Scientist: The target is a bacterial DUF4258 domain-containing protein, possibly just one domain of it. Its sequence is: MYMNKFIWTNHALKRLKDRKIAESFANNTLESPDERFENTDGTIKLKKKLENQTATAIIKNNDKEESVVLSFWLDPPNPGTRDFKDKQRYKEMKKSSLLRKFWLTFLNQIGL

The starting binder, a nanobody, is: EVQLVESGGGLVQAGGSLRLSCVASGITFSDYIVAWYRQPPGNERDWVATILDSYIRYADSVKGRFTVSRDNAKNTLYLQMNSLEPEDTATYYCWDYELEIWGQGTLVTVSS

Predicted starting complex, target first:
């Protein structure tokens, strides 16, 4: 009985490094995914819910029972990454929008 | 903010050619796995092609006629469509697998 092996593309390894994710952590995560979705292009999306994050991978199986990892990421991202800084900007934008909605609602209640 | 903007659609006679563009802003497009999809009038979106670095795949219906490519300096994905058939009539979208965002689409109409 053969087990699937994970083969990491140079792109996927670069993305792990940029995202401050150890390859060993990513491999362990992918061994027991919670969700699997097959895209129409033949790629597969794997998701695993971790304690404080969700890991997602895009893979493609080859004919050697190996899973080629095309991309891997965490949500929320690890601190100190570009992904994390982008998420922080999105949260600040959303908070500002909610504050604006609150202020408009308040003004309407007092007739301004 | 991350946006994908398709362009290059139009009316073309069967047998003709068009080149579609998808310009990304807010990300380095070459770091992402990206696809072209199309939606024929009154139908669901169908996968056309996927690209990540040297990983390139096409739907059977477009193999040999369509070529996907990327210009990293312009942060742009291209779809070169040759030998167009009336069945290629659709709104064409680019899709980012990680961000799960679509562009607004560009309409291609192929007349007989």
């Amino acid at each position: 009985m053969y087990m699937n092996k994970f083969i990491w593309t140079n792109h996927a390894l670069k993305r792990l490094k940029d995202r401050k994710i150890a390859e060993s952590f990513a491999n362990n995560t992918l061994e027991s995914p919670d969700e699997r979705f097959e895209n129409t292009d033949g790629t597969i999306k794997l998701k695993k819910k971790l304690e404080n994050q969700t890991a997602t991978a895009i893979i493609k199986n080859n004919d050697k029972e190996e899973s080629v990892v095309l991309s891997f990421w965490l949500d929320p991202p690890n601190p100190g990454t570009r992904d994390f800084k982008d998420k922080q900007r999105y949260k600040e934008m959303k908070k500002s929008s909610l504050l604006r909605k609150f202020w408009l609602t308040f003004l309407n209640q007092i007739g301004l | 903010e991350v946006q994908l903007v398709e362009s290059g659609g139009g009316l073309v006679q069967a047998g003709g050619s068009l080149r579609l563009s998808c310009v990304a802003s807010g990300i380095t497009f070459s770091d992402y796995i990206v696809a072209w999809y199309r939606q024929p009038p009154g139908n669901e979106r169908d996968w056309v092609a996927t690209i990540l670095d040297s990983y390139i795949r096409y739907a059977d219906s477009v193999k040999g006629r369509f070529t996907v490519s990327r210009d990293n300096a312009k942060n742009t994905l291209y779809l070169q469509m040759n030998s167009l058939e009336p069945e290629d009539t659709a709104t064409y979208y680019c899709w980012d697998y990680e961000l799960e965002i679509w562009g607004q689409g560009t309409l291609v109409t192929v007349s007989s």

Where does it sit?

Colleague: On a site combining target helix residues, including H11, K14, R15 and R19, with strand residues such as K45, K60 and L70, and loop residues T9 and D41. Numbering is sequential along each chain. Every structure and outcome here is a model's prediction, not a measurement.

Scientist: Would you expect the binder with D31G in CDR1 and Y55A in CDR2 to bind less well?

Colleague: Yes, weaker binding is predicted. Binder D31 forms a salt bridge with target R15, while Y55 lies against target T43, K60 and L70. Glycine has no charge to offer, and alanine makes no lasting contact. Either loss could matter.

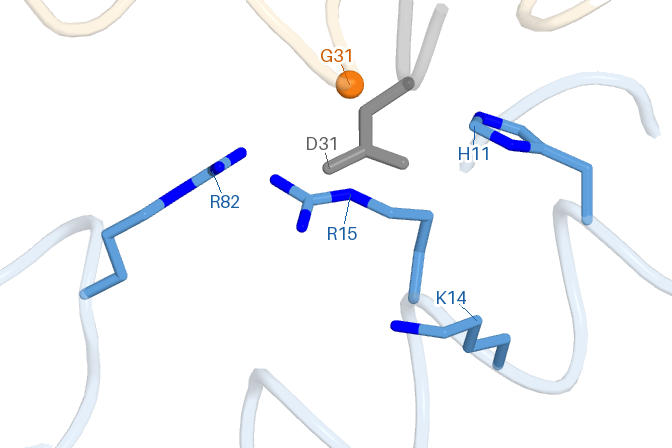
D31G near target H11, K14, R15 and R82, with the old side chain gray, the new orange and target residues blue. In every panel, a dashed line is a polar contact in that particular model; the text follows the consensus of the predictions, so the two can differ.

Scientist: How do D31N and, in CDR2, L52Q alter the interaction?

Colleague: It is predicted to diminish. Asparagine resembles aspartate but is neutral, and it loses target R15. Binder Q52 keeps leucine's contact with target L70 but not H11, and the nanobody shifts position.

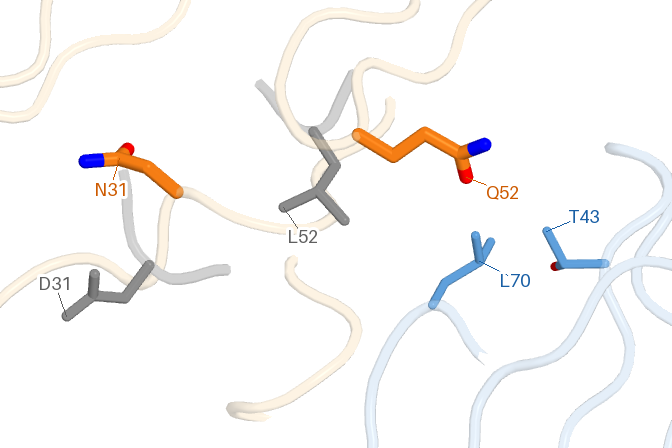
D31N and L52Q with target T43 and L70, the old binder laid onto the new pose.

Scientist: Would Y32W in CDR1, with Y55V, strengthen the grip?

Colleague: No, the modelled grip weakens. Binder Y32 only grazes target R15, whereas the larger tryptophan rests against H11, R15, L70 and S71. But valine loses the contacts of binder Y55, and the pose moves. Extra contact in one place doesn't guarantee an overall gain.

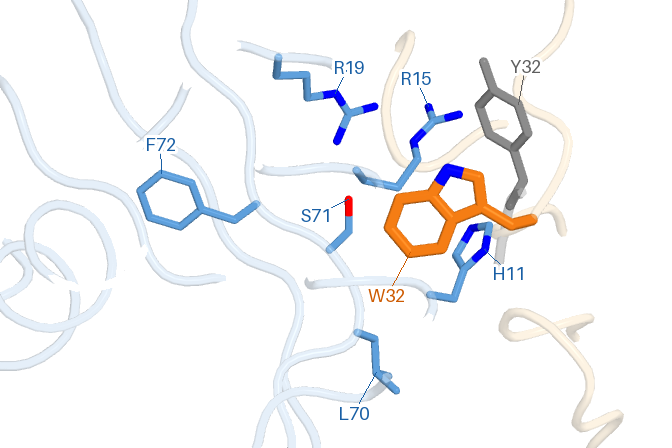
Y32W with target H11, R15, R19, L70, S71 and F72.

Scientist: Does the D31Y and Y55L variant hold on as well?

Colleague: No, it is predicted to hold less well. The pose shifts, and neither new side chain settles against the target. Like alanine and valine, leucine fails to replace the ring at binder position 55, suggesting that hydrophobicity alone isn't enough there.

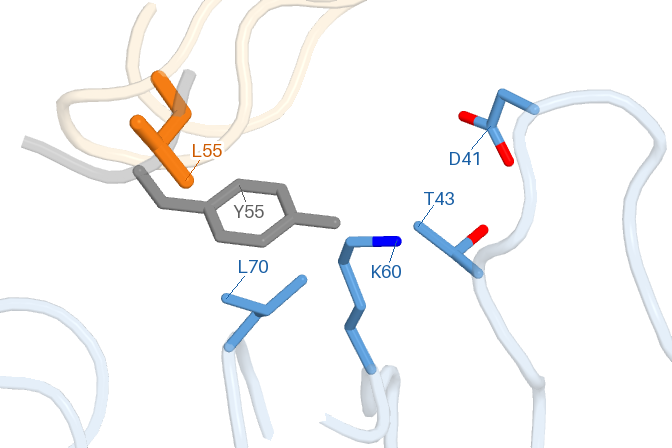
Y55L with target D41, T43, K60 and L70.

Scientist: With L52T and R57D, both in CDR2, is predicted binding tighter or looser?

Colleague: Tighter, by prediction, so this becomes the baseline, the design to beat. Threonine keeps target H11 while giving up L70. Binder R57 has no stable partner, but aspartate forms a salt bridge with target K60. Binder D31 also gains one with target R82. Charge matching plausibly helps, though the mutations aren't separated here.

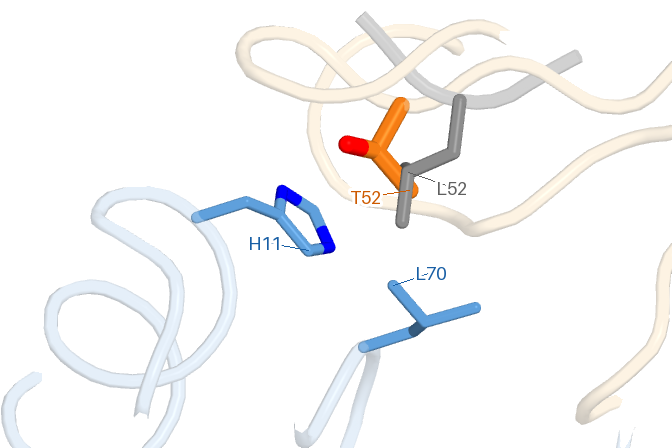
L52T with target H11 and L70.

Scientist: Is binding preserved, improved or reduced after F29I in CDR1 and D57R?

Colleague: Reduced, in the prediction. Binder position 29 has no sustained target contact either way. Restoring arginine removes the salt bridge and puts a positive charge near target K60, which supports a preference for aspartate, although F29I could affect the loop's shape.

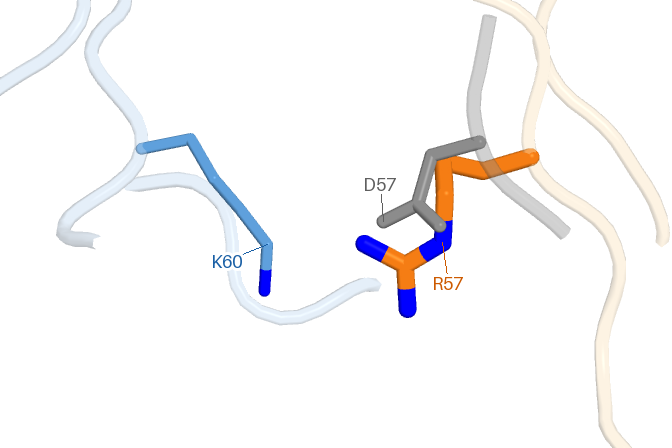
D57R with target K60.

Scientist: Is weaker binding predicted with T28I in CDR1 and S54D in CDR2?

Colleague: No, better binding is predicted, and both carry forward. Binder position 28 only brushes target R82 before and after. Binder S54 hydrogen-bonds to the backbone of target H11; aspartate extends this to N10's backbone and nestles against T9 and N10. Carboxylates suit exposed backbone amides near the start of a helix, which may explain the gain.

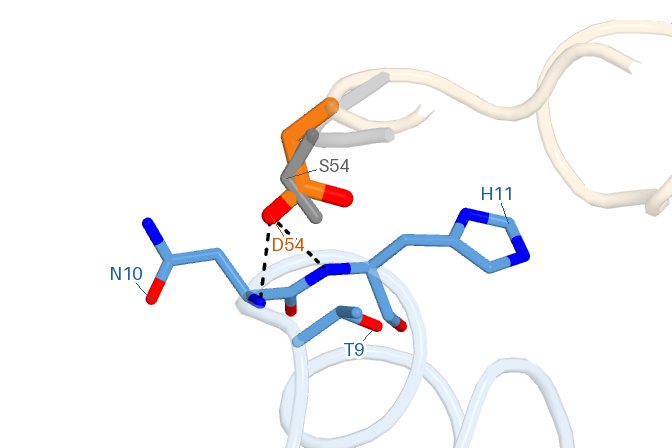
S54D with target T9, N10 and H11.

Scientist: What do I33V in CDR1 and Y55W do to the interaction?

Colleague: They enhance it in the model, giving a new baseline. Valine keeps isoleucine's contact with target L70. Binder Y55 by now rests only on L70, whereas tryptophan spans target T9, K60, V68 and L70. Its broad ring probably covers this partly hydrophobic patch better. Binder framework residue Y37 also gains a hydrogen bond to target D41.

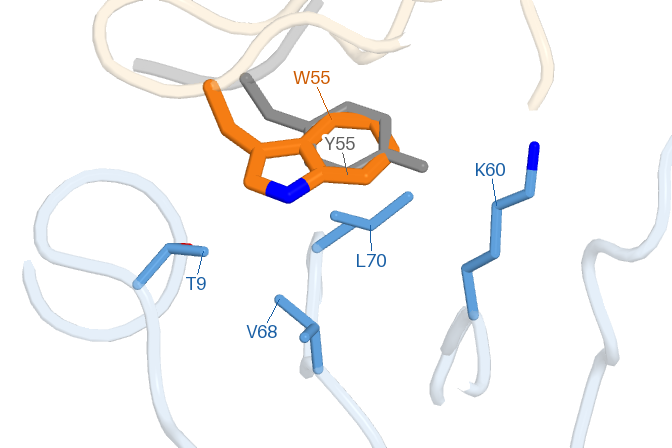
Y55W with target T9, K60, V68 and L70.

Scientist: Would D54S with D57R tighten the grip?

Colleague: No, the predicted grip is far weaker. Serine loses the backbone bonds to target N10 and H11, and arginine exchanges the K60 salt bridge for contact with target D41. The nanobody shifts, and binder D31 loses its salt bridges to target K14 and R15. These aspartates may help position the whole interface.

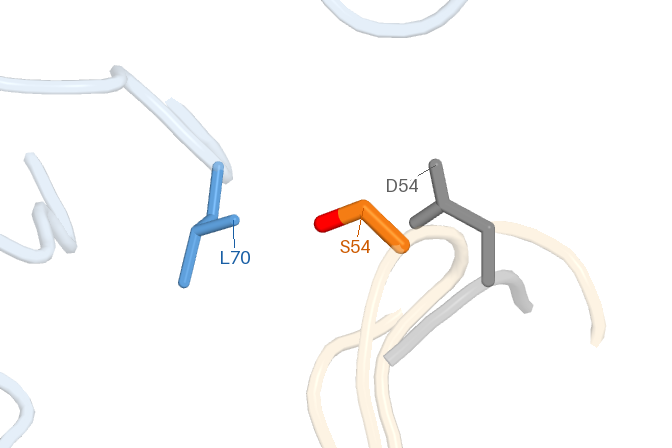
D54S with target L70, the old binder laid onto the new pose.

Scientist: With D54Q, and Y97K in CDR3, does it still hold as well?

Colleague: No, the computed hold is much poorer. Glutamine touches target T9 but lacks aspartate's backbone bonds. Binder Y97 hydrogen-bonds to target D41 and lies against T43 and I58; lysine replaces that with a salt bridge to D41. The new charge pair apparently cannot offset the combined losses.

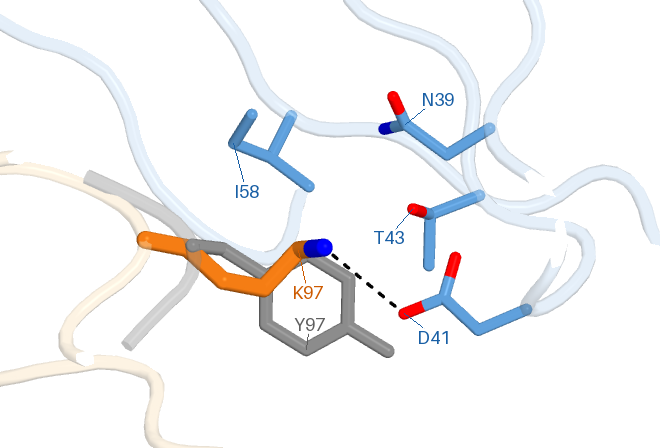
Y97K with target N39, D41, T43 and I58.

Scientist: Is the D31E and D54K variant tighter or looser than the baseline?

Colleague: Far looser, by prediction. No reliable pose emerges, so its contacts can't be read. Glutamate lengthens the binder side chain paired with target K14 and R15, while lysine reverses the charge beside the backbone of N10 and H11. Either could be disruptive.

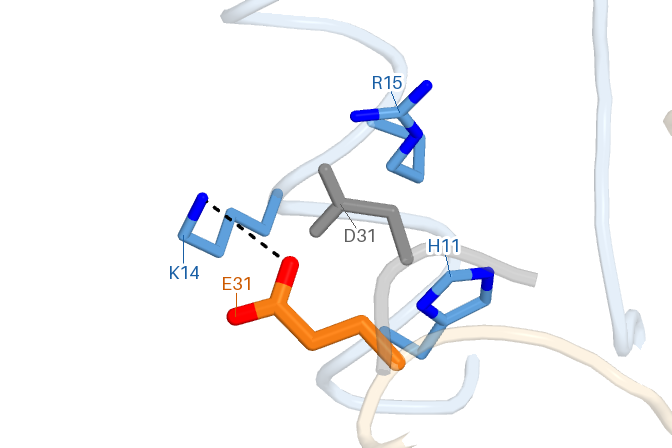
D31E with target H11, K14 and R15.

Scientist: Do Y32L and, in CDR2, D53S preserve, improve or reduce binding?

Colleague: They are predicted to reduce it. Leucine, like tyrosine, only skims the target, and serine keeps aspartate's hydrogen bond and packing with target H11. Binder D31 loses a backbone hydrogen bond to H11, but the contacts don't clearly explain the decline.

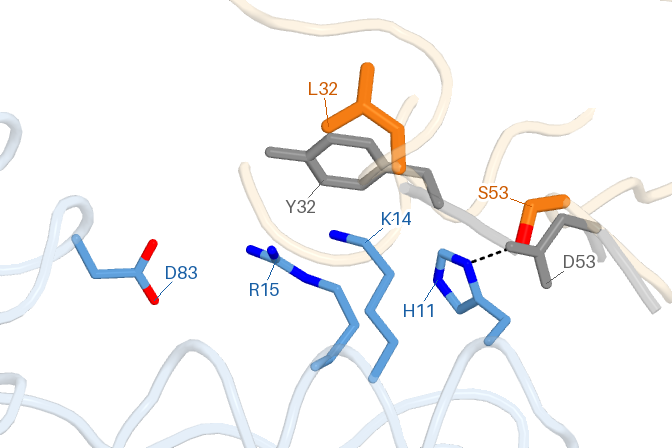
D53S and Y32L with target H11, K14, R15 and D83.

Scientist: Is weaker binding expected from D54G with E98S in CDR3?

Colleague: Yes, much weaker binding is predicted, and the model cannot place the nanobody with confidence. In the baseline, binder E98 forms a salt bridge with target R19 and leans on W73. Serine removes that charge, while glycine removes the side chain that bonds to the target's N10 and H11 backbone.

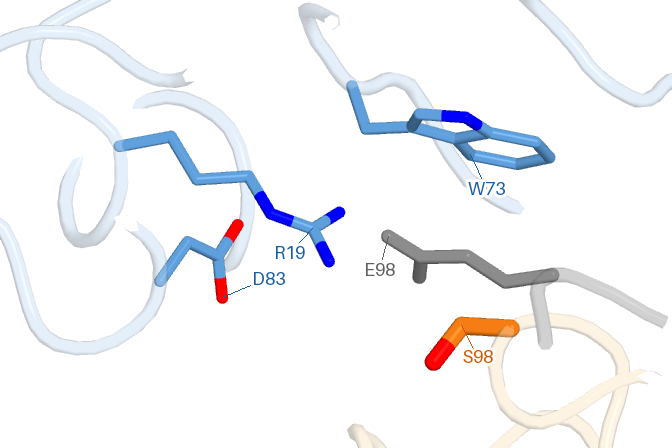
E98S with target R19, W73 and D83, the variant laid onto the earlier design's pose.

Scientist: How do S30P in CDR1 and T52G change the interaction?

Colleague: The predicted interaction is greatly diminished, with no trustworthy pose. In the baseline, binder S30 grazes target H11 and T52 rests against it. Proline restricts a backbone and glycine loosens it, so altered loop shapes are a possible cause.

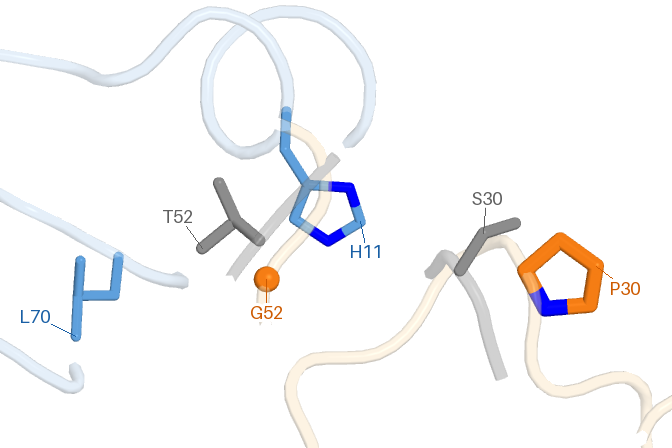
S30P and T52G with target H11 and L70.

Scientist: Would D31F with D53S strengthen the hold?

Colleague: No, the modelled hold weakens sharply. Serine still hydrogen-bonds to target H11, but phenylalanine loses aspartate's contacts with H11, K14 and R15, and the nanobody moves. D53S also appears in a milder setback, so suspicion falls on placing an uncharged ring at this basic patch.

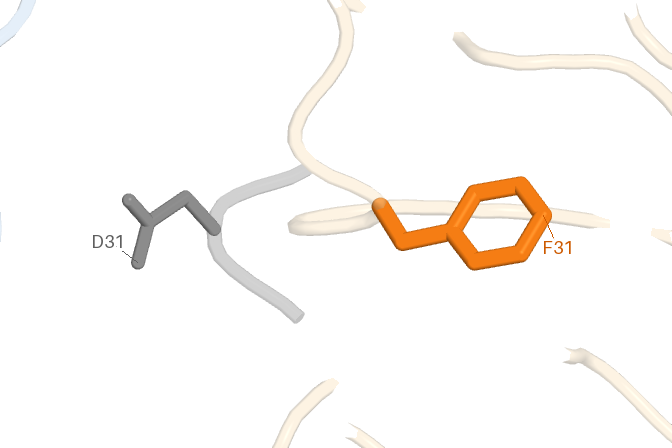
D31F, the old binder laid onto the new pose, with no target residue close enough to draw.

Scientist: Does the D53N and Y97F variant hold on as well as the baseline?

Colleague: No, it is expected to hold less well. Asparagine touches target H11 without aspartate's hydrogen bond. Phenylalanine still lies against target D41 and I58 but lacks the hydroxyl that bonds to D41, and binder Y37 loses D41 too. These polar contacts may matter even where packing survives.

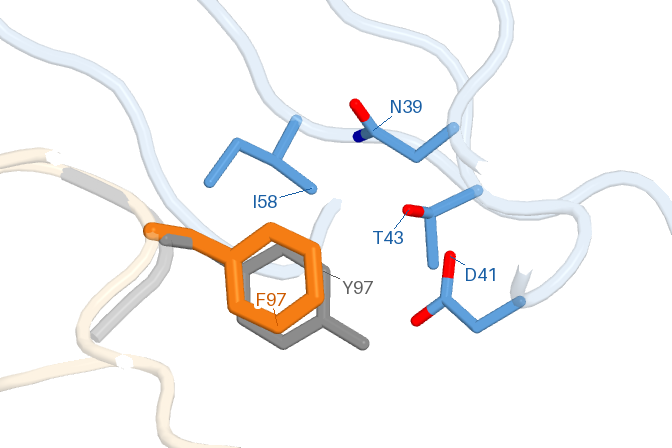
Y97F with target N39, D41, T43 and I58.

Scientist: Is predicted binding tighter or looser with T52N and E98A?

Colleague: Much looser, the model predicts. Asparagine keeps threonine's contact with target H11 and adds hydrogen bonds to T9 and the L70 backbone. Alanine still touches target W73 but loses the R19 salt bridge, and binder D31 loses its bridge to K14. The charge pairs may be worth more than the added hydrogen bonds.

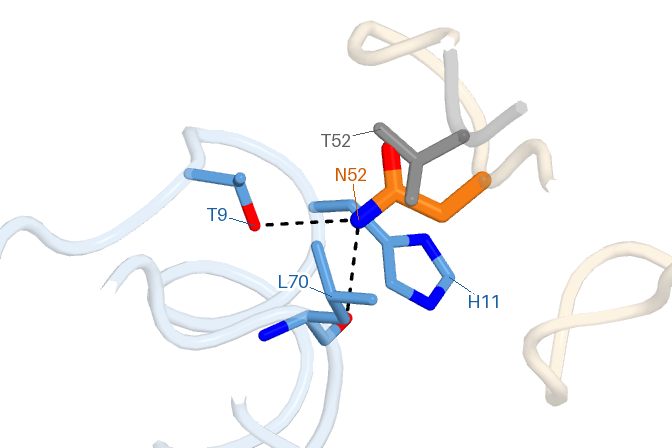
T52N with target T9, H11 and L70.

Scientist: Which design comes out best overall?

Colleague: The one carrying T28I, I33V, L52T, S54D, Y55W and R57D, with a confidently modelled interface and far better predicted binding than the start. Its sequence is: EVQLVESGGGLVQAGGSLRLSCVASGIIFSDYVVAWYRQPPGNERDWVATITDDWIDYADSVKGRFTVSRDNAKNTLYLQMNSLEPEDTATYYCWDYELEIWGQGTLVTVSS

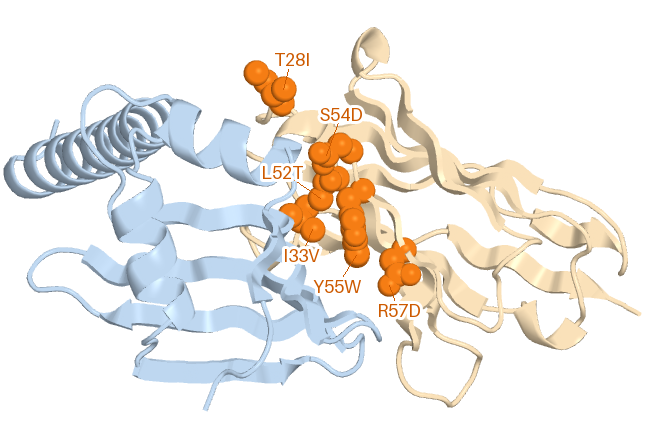
The final complex, target pale blue and binder pale orange, with side chains that differ from the start as orange spheres.

Scientist: So what does this target want from a binder?

Colleague: The predictions favor acidic side chains facing its basic residues: binder D31 at target K14 and R15, D57 at K60, E98 at R19, and the unvaried E100 at K45. Around target N10 and H11, they favor binder D54 bonding to the backbone, with T52 and D53 alongside. They also favor binder W55 over target V68 and L70, and Y97 offering both ring and hydroxyl at target D41.

They disfavor removing or reversing the charges at binder positions 31, 54, 57 and 98, aliphatic residues at 55, and proline at 30 combined with glycine at 52. Since the mutations come in pairs, each single-position preference remains an inference.